Designing an antibody Fv against a bacterial GAF domain-containing protein

The starting design is an antibody Fv whose heavy and light chains both rest against the target, a GAF domain-containing protein from a Flavobacteriales bacterium. All structures and outcomes described here are computed, not measured by experiment.

Target sequence: MNLASPPLRDLAERLLAEERAPGEGASDPPVARVCGKLGALLSKLAGAAGYRSLLSRALALAQVEAPALKTLHVLPDGKLIGFYEATEGTHKEEFARSEVALVAQLLGLLNTFIGEPLTLQLVKEAWPEIVLDPSSDSPKT

Starting design: VH: EVQLVESGGGLVKPGGSLRLSCAASGYTFIRHIMHWVRQAPGKGLEWIGYILTGSGITHYNEKFKTRFTISVDKAKNSAYLQMNSLRAEDTAVYYCTRQSKKGNGLDYWGQGTLVTVSS VL: DIQMTQSPSSLSASVGDRVTITCRASEDILKQLAWYQQKPGKVPKLLIYDASKLQTGVPSRFSGTGSGTDYTLTISSLQPEDVATYFCQQSFEDPWTFGQGTKLEIK

Predicted starting complex, target first:
């Protein structure tokens, strides 16, 4: 099963871009921060266990296309771990695609769980400056 | 050739401690998560926990969390299981086993080391 | 914790028989399931990962299928060297858990 449609991959890329740190040695990769922000909001709706369950499902779905994610684990508190092991021997571009796959699957599960309107509302709450449809809504631009 | 070799098992009295070692060879140690699994005589397999060999992060089965500690020495390509406050029920063969990068299966196992906890 | 229940606990079969062993998870594990073989006096050996993918070096008479909570290991034509205990194991959620094992004997 693949919930990561092309529009969701585009949104995932933008969310990941919002979380890229300027410093090189940041210990949390962008995917951890994106998931963490969504998780904080989702825990209010579904509890910490509910978020953990959604994230675990997103990870399992993303691993089908992104083998680098196989070393990642979701802890009981919803934290992702295993990034150092995932990046060893993995080209940066491949890992970046893996990050997109994970975030896109999580967004797809959210669409299934709470519907697209609320999903996009949570995204906008977490990233107020995000442009949700820059290329497809431009009949007025 | 991938090899995992456990050592450090033996006879210990209740309340005692043992440190098990797992020497790994034939692969890039820090790319693979290492697990510890035990098997009591004539019984099934019981997962103890894992260590992320690159970062040092550990996670444990709650049953063992307060008494067992997993660690690594990256320079020696080795993982360790420190077992404290041992009980008779801890009598088992202890395995280190490597997590595959292709899937979440445990693709290589050591020969095991026997720990016997007896008065 | 996700409980893994195997069936049957033991079985006897003849050489050449088709053998099936089932494993049920207490919740959906999204095919994050492995099968292991442990021959008498030996260490466990990975047979199948991701529910259906055959580990390198494992004979093609072994196969796995399943999804959701229900998974099956099949030996298409039992051989004498397949005498072993078989374990399933989920890796979807920590703690990783094993089934109780299925002991397979010849005859």
């Amino acid at each position: 099963m693949n919930l990561a449609s092309p529009p969701l991959r585009d949104l995932a890329e933008r969310l990941l871009a919002e979380e890229r740190a300027p410093g090189e040695g940041a210990s949390d990769p962008p995917v951890a921060r994106v998931c963490g922000k969504l998780g904080a909001l989702l825990s209010k709706l579904a509890g910490a266990a509910g978020y953990r369950s959604l994230l675990s499902r997103a990870l399992a779905l993303a691993q089908v296309e992104a083998p680098a994610l196989k070393t990642l684990h979701v802890l009981p508190d919803g934290k992702l771990i295993g990034f150092y092991e995932a990046t060893e021997g993995t080209h940066k571009e491949e890992f970046a695609r893996s990050e997109v796959a994970l975030v896109a699957q999580l967004l797809g599960l959210l669409n299934t769980f709470i519907g697209e309107p609320l999903t996009l509302q949570l995204v906008k709450e977490a990233w107020p400056e995000i442009v949700l449809d820059p290329s497809s809504d431009s009949p007025k631009t | 050739e991938v090899q995992l070799v456990e050592s450090g098992g033996g006879l210990v009295k209740p309340g005692g401690s043992l440190r098990l070692s797992c020497a790994a060879s034939g692969y890039t140690f820090i790319r693979h998560i290492m697990h510890w699994v035990r098997q009591a005589p004539g019984k099934g397999l019981e997962w103890i926990g894992y260590i992320l060999t690159g970062s040092g992060i550990t996670h444990y089965n709650e049953k063992f969390k307060t008494r067992f500690t997993i660690s690594v020495d990256k320079a020696k390509n080795s993982a360790y299981l420190q077992m404290n406050s041992l009980r008779a029920e801890d009598t088992a063969v202890y395995y280190c086993t490597r997590q595959s990068k292709k899937g979440n299966g445990l693709d290589y196992w050591g020969q095991g080391t026997l720990v016997t906890v007896s008065s | 914790d996700i409980q893994m229940t195997q069936s049957p606990s033991s079985l006897s079969a003849s050489v050449g028989d088709r053998v099936t062993i089932t494993c049920r998870a207490s919740e959906d594990i999204l095919k994050q399931l492995a099968w292991y073989q442990q021959k008498p006096g030996k260490v466990p050996k990975l047979l199948i990962y991701d529910a259906s993918k055959l580990q390198t070096g494992v004979p093609s008479r072994f196969s796995g299928t399943g999804s959701g909570t229900d998974y099956t290991l099949t030996i298409s034509s039992l051989q004498p060297e397949d005498v072993a205990t078989y374990f399933c194991q989920q890796s979807f959620e920590d703690p990783w858990t094993f089934g109780q094992g299925t002991k397979l004997e010849i005859k």

Numbering runs sequentially along each chain and follows no antibody scheme. Binder residues are labelled heavy or light, and all others belong to the target.

Light Leu30, Gln32 and Phe92 cover a helical patch formed by target Ser56, Arg57 and Ala60, while light Asp50 makes a salt bridge with Lys70. Target His73, on a strand, hydrogen-bonds to heavy Tyr50 and Gln99 and lies against light Trp96. In CDR-H2, heavy Leu52 and Ile57 rest on Ile81, and heavy residues 53 to 55 hydrogen-bond to Glu85. Each variant is built from and compared with the best design so far, called the parent sequence.

1. If the binder undergoes light Leu30→Met/Phe92→Asn, its complex with the target is predicted to form far less readily. In the parent sequence, these CDR-L1 and CDR-L3 side chains both lie against Arg57 and Ala60, and the phenylalanine also reaches Ser56. The variant cannot be placed reliably on the target. Trading an aromatic ring for a small polar amide plausibly uncovers the helix, although the flexible methionine may share the blame. Neither swap is kept.

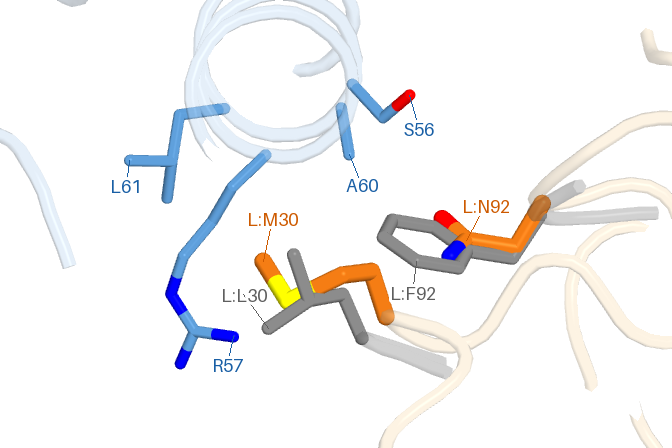
Light Leu30→Met/Phe92→Asn beside target Ser56, Arg57, Ala60 and Leu61, with old side chains in gray, new ones in orange and target residues in blue. Only one of the repeated predictions is pictured each time, with dashes for its possible hydrogen bonds; the text counts only contacts that most of the models share.

2. Heavy Lys102→Arg/Asn104→Gly is expected to raise affinity for the target. Both positions lie in CDR-H3. The arginine only grazes Lys70, as the lysine does, and the glycine gives up the asparagine's faint contact with Gln63 and Lys70. These contacts do not explain the gain. The variant becomes the parent sequence.

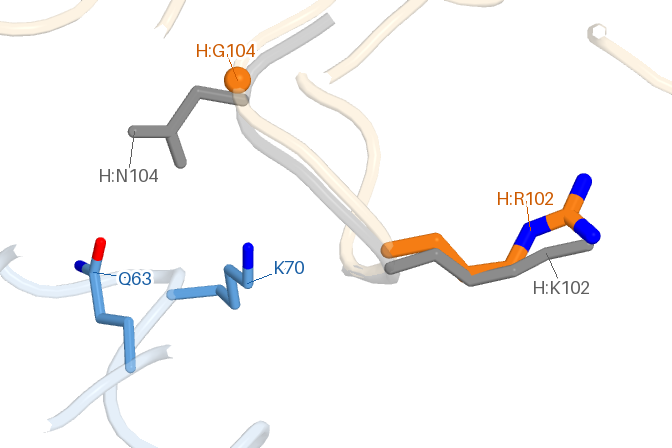
Heavy Lys102→Arg/Asn104→Gly near target Gln63 and Lys70.

3. For heavy Gln99→Pro/light Asp50→Ser, the affinity prediction is a steep decline from the parent sequence. The CDR-H3 glutamine hydrogen-bonds to His73 and the backbone of Lys70, and the CDR-L2 aspartate pairs with that lysine's charge. No dependable pose emerges for the variant. Proline cannot donate a hydrogen bond and serine has no charge, so the likely cause is lost polar anchoring. The parent sequence stands.

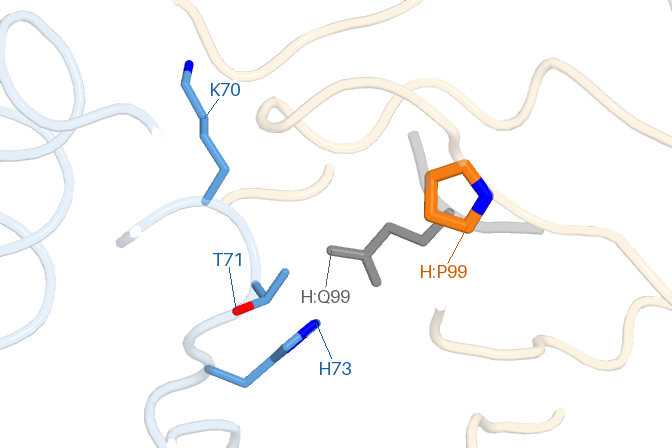
Heavy Gln99→Pro overlaid on the earlier pose, with target Lys70, Thr71 and His73.

4. With heavy Leu52→Ile/light Asp94→Val/light Trp96→Leu, the complex is predicted to form much less readily. In the parent's CDR-L3, the aspartate hydrogen-bonds to His73 and, through its own backbone, to Arg52, while the tryptophan leans on His73. The heavy-chain leucine touches Ile81, Gly82 and Glu85. The new contacts are uncertain, but aliphatic replacements probably serve the histidine poorly compared with a carboxylate and an aromatic ring. The isoleucine's effect cannot be separated, and all three swaps are dropped.

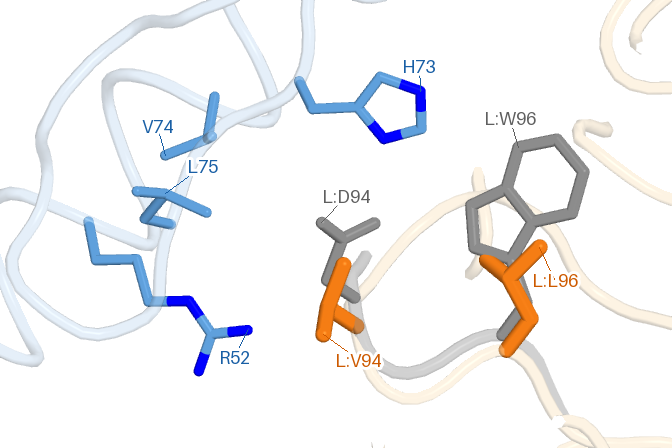
Light Asp94→Val/Trp96→Leu overlaid on the earlier pose, with target Arg52, His73, Val74 and Leu75.

5. Heavy Leu52→Trp/light Glu93→Thr is expected to lower affinity sharply. The leucine fits against Ile81, Gly82 and Glu85, and the CDR-L3 glutamate lies along Arg52 in a salt bridge. The variant's position on the target is unresolved. A bulky indole may crowd the leucine's site, and threonine cannot supply the lost charge; either could account for the result. Both swaps are discarded.

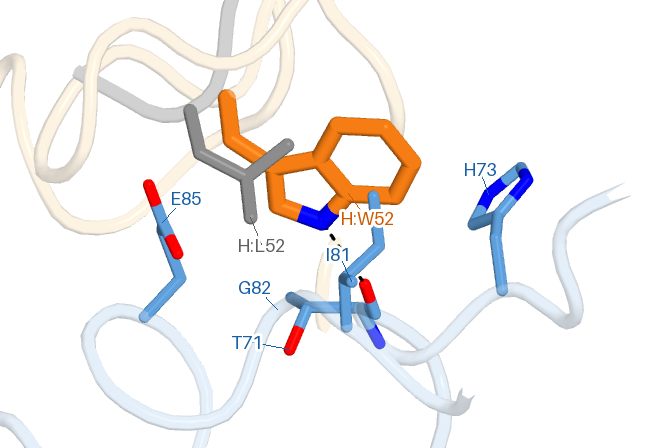
Heavy Leu52→Trp among target Thr71, His73, Ile81, Gly82 and Glu85.

6. For heavy Thr53→Tyr/light Leu30→Thr, predicted affinity shows little departure from the parent sequence. The new light-chain threonine hydrogen-bonds to Arg57, where leucine only packs, and touches Ala60 and Leu61. The tyrosine merely brushes Glu85, the backbone hydrogen bonds from heavy residues 53 to 55 to that glutamate disappear, and heavy Leu52 leaves Gly82. Meanwhile heavy Arg31 gains packing and a hydrogen bond at Tyr84, and heavy Lys101 forms a salt bridge with Glu88. Gains and losses appear to cancel, and the parent sequence is retained.

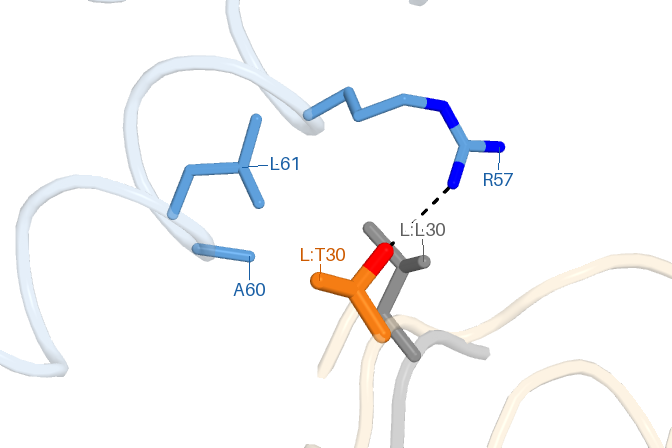
Light Leu30→Thr beside target Arg57, Ala60 and Leu61.

7. If the binder takes on heavy Arg102→His/light Leu30→Asp, the complex is predicted to form far less readily. The arginine has only a glancing contact with Lys70, whereas the leucine covers Arg57 and Ala60. No trustworthy pose shows what replaces these contacts. Aspartate might seem a natural partner for Arg57, but burying its charge against Ala60 could cost more than the pairing returns. The histidine may also contribute, and neither swap goes forward.

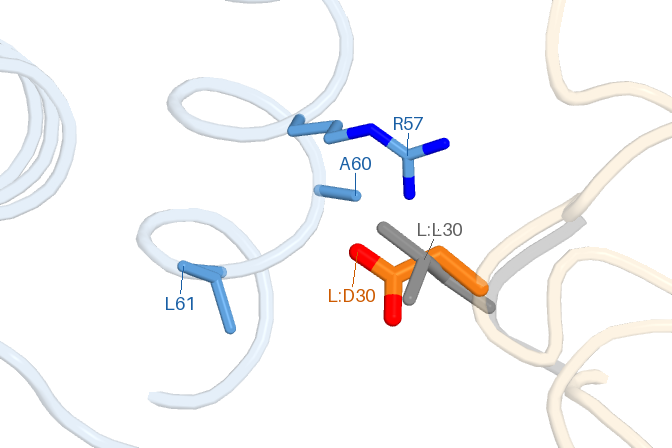
Light Leu30→Asp beside target Arg57, Ala60 and Leu61.

8. Light Leu30→Phe/Trp96→Leu is expected to lower affinity greatly. The swaps alter the packing on Arg57 and Ala60 and on His73, respectively, and leave the variant without a well-defined placement. Phenylalanine may be too large for its site. The tryptophan is also missing in variant 4, which suggests that its ring matters, although neither variant isolates it. The parent sequence is unchanged.

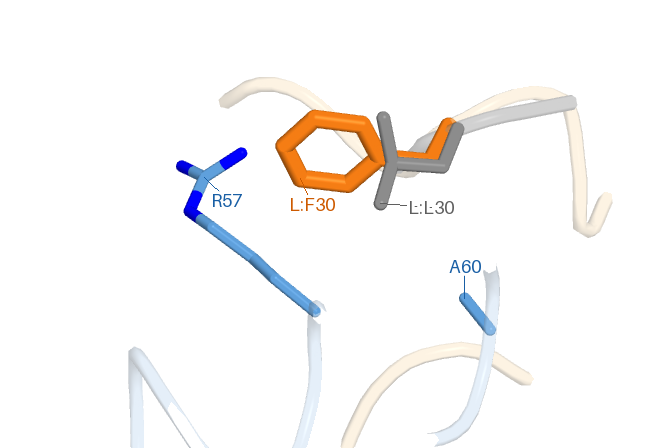
Light Leu30→Phe overlaid on the earlier pose, with target Arg57 and Ala60.

9. For heavy Arg31→Lys/Lys101→Pro, the affinity prediction is an improvement over the parent sequence. In CDR-H1, lysine rests against Glu88 as arginine does. In CDR-H3, proline gives up packing on Thr71 and a hydrogen bond to the Glu85 backbone, and only skims Lys70. Heavy Thr53 also loses its backbone hydrogen bond to Glu85. The contacts therefore do not explain the gain, though proline may stiffen the loop in a useful shape. Both swaps are carried forward.

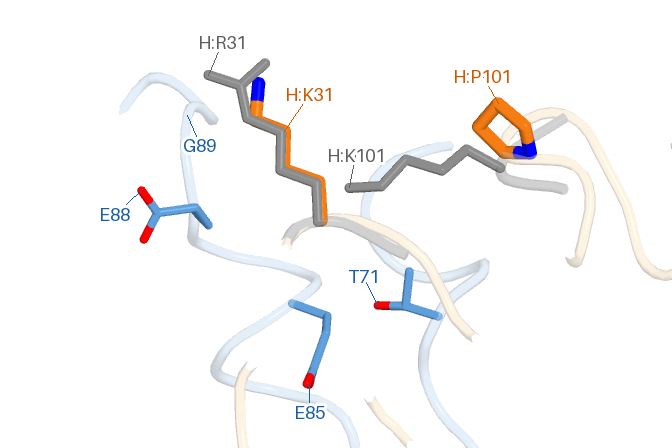
Heavy Arg31→Lys/Lys101→Pro with target Thr71, Glu85, Glu88 and Gly89.

10. With heavy Gln99→Ala/light Asp94→Phe, the complex is predicted to form much less readily. Both original residues hydrogen-bond to His73, and the glutamine also reaches the Lys70 backbone. The variant yields no reliable pose, but neither new side chain could make such bonds. Together with variants 3 and 4, this suggests that His73 needs polar partners. The swaps are set aside.

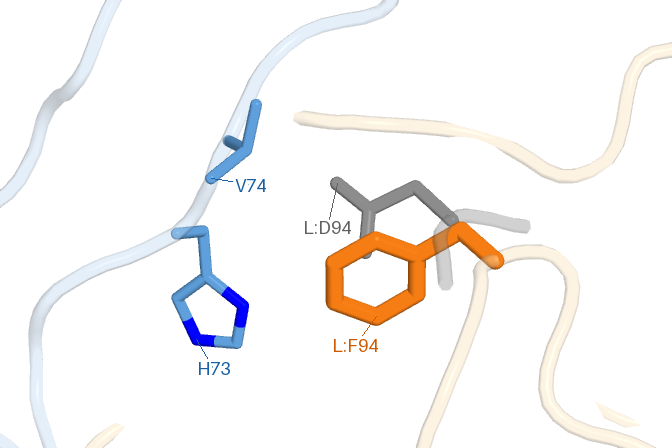
Light Asp94→Phe near target His73 and Val74.

11. Heavy Leu52→Gln/heavy Ile57→Leu/light Asp50→Glu is expected to lower affinity. The new leucine still touches Ile81, and the glutamate preserves the salt bridge with Lys70. The glutamine stays against Gly82 and Glu85 and adds a hydrogen bond to the Thr71 backbone, but no longer touches Ile81. Heavy Lys31 also loses contact with Glu88. The added bond may not repay the lost nonpolar packing, though no single swap can be blamed. None is kept.

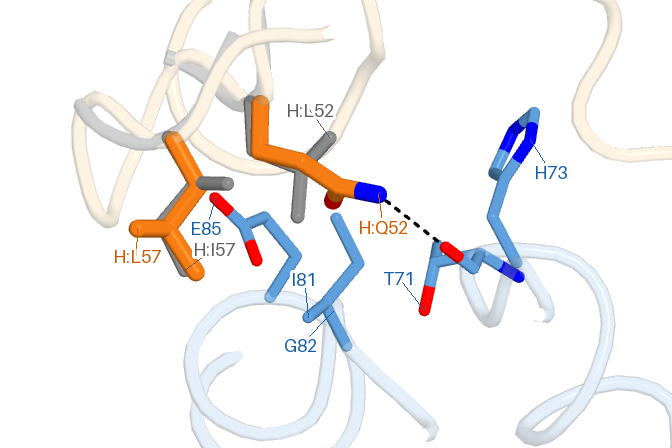
Heavy Leu52→Gln/Ile57→Leu among target Thr71, His73, Ile81, Gly82 and Glu85.

12. For heavy Ser55→Gly/heavy Gly103→Pro/light Asp28→Tyr, predicted affinity falls far below that of the parent sequence. The serine holds Glu85 through both backbone and side chain, the glycine sits lightly against Lys70, and the CDR-L1 aspartate forms a salt bridge with Arg57. The variant's own contacts cannot be assigned with confidence. Loss of the hydroxyl, loss of the charge or proline strain in CDR-H3 could each be responsible. The parent sequence stays.

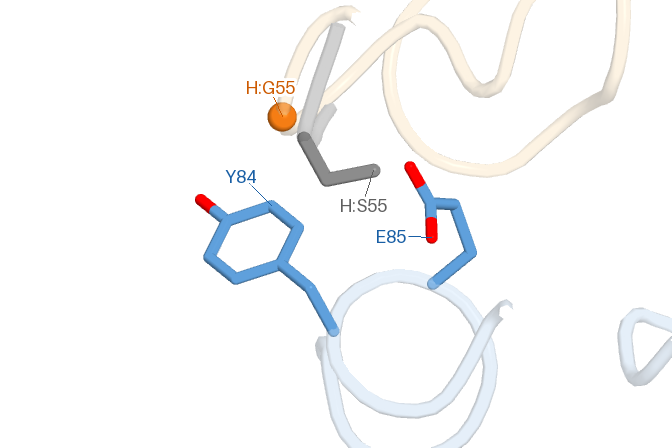
Heavy Ser55→Gly overlaid on the earlier pose, with target Tyr84 and Glu85.

13. If the binder undergoes heavy Gly54→Lys/Gly104→Arg/Gly105→Ser, the complex is predicted to form far more readily. Where glycine makes no lasting contact, heavy Arg104 lies along Lys70 and hydrogen-bonds to the backbones of Lys70 and Leu72. Arginine's reach and its donor-rich guanidinium group suit such carbonyl oxygens. Heavy Lys54 trades a backbone hydrogen bond to Glu85 for packing on Tyr84, while heavy position 105 still makes no stable contact. Heavy Ile33 shifts from Thr71 to Glu85, and heavy Leu52 leaves Gly82 and Glu85. The arginine is a plausible source of the gain, but its effect is not isolated. All three swaps enter the parent sequence.

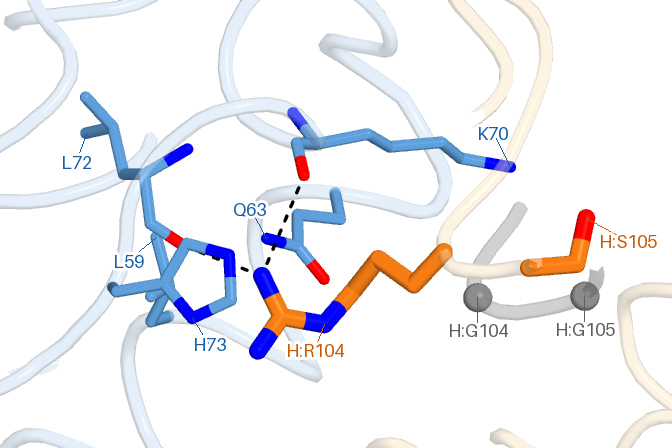
Heavy Gly104→Arg/Gly105→Ser with target Leu59, Gln63, Lys70, Leu72 and His73.

14. Heavy Leu52→Glu/light Asp28→Asn is expected to lower affinity severely. The binder adopts a different pose, in which the glutamate forms a salt bridge with target Lys79 in place of the leucine's packing on Ile81. The neutral asparagine loses the salt bridge with Arg57 and finds no lasting partner. The new ion pair apparently fails to compensate for what is given up, and both swaps are rejected.

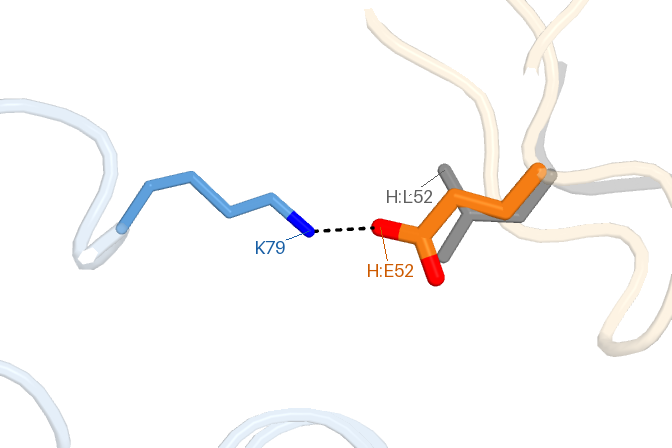
Heavy Leu52→Glu near target Lys79, with the old binder overlaid on the variant's pose.

The best design overall is variant 13, which has a confidently modelled interface and is predicted to bind far better than the starting design. It differs from the start by heavy Arg31→Lys/Gly54→Lys/Lys101→Pro/Lys102→Arg/Asn104→Arg/Gly105→Ser, and its light chain is unchanged.

Final design: VH: EVQLVESGGGLVKPGGSLRLSCAASGYTFIKHIMHWVRQAPGKGLEWIGYILTKSGITHYNEKFKTRFTISVDKAKNSAYLQMNSLRAEDTAVYYCTRQSPRGRSLDYWGQGTLVTVSS VL: DIQMTQSPSSLSASVGDRVTITCRASEDILKQLAWYQQKPGKVPKLLIYDASKLQTGVPSRFSGTGSGTDYTLTISSLQPEDVATYFCQQSFEDPWTFGQGTKLEIK

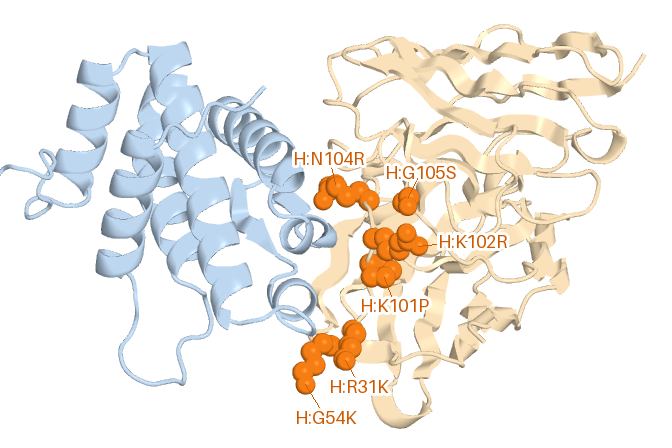
The whole final complex, with the target in pale blue, the binder in pale orange and side chains that differ from the start as orange spheres.

Because the swaps come in groups, the preferences of single positions remain inferences. Around target His73, the predictions favor hydrogen-bonding side chains at heavy Gln99 and light Asp94, alongside the aromatic rings of heavy Tyr50 and light Trp96. Around Lys70, they favor an acid at light position 50 and a long donor, arginine, at heavy position 104 to reach the target backbone. The favored CDR-H3 also carries heavy Pro101, Arg102 and Ser105, whose roles the contacts leave unexplained.

Target Ile81 appears best served by medium-sized nonpolar side chains, heavy Leu52 and Ile57, with heavy Lys54 and Lys31 lying against Tyr84 and Glu88. On the helix bearing Ala60, the predictions favor packing by light Leu30 and Phe92, flanked by light Asp28 and Glu93 to pair with Arg57 and Arg52. Threonine at light position 30 is tolerated in the one combination tried.

The predictions disfavor the variants that remove these acids, strip His73 of polar or aromatic partners, replace heavy Leu52, or put methionine, aspartate or phenylalanine at light position 30. A new hydrogen bond or salt bridge appears to be a poor bargain when it costs the packing on Ile81.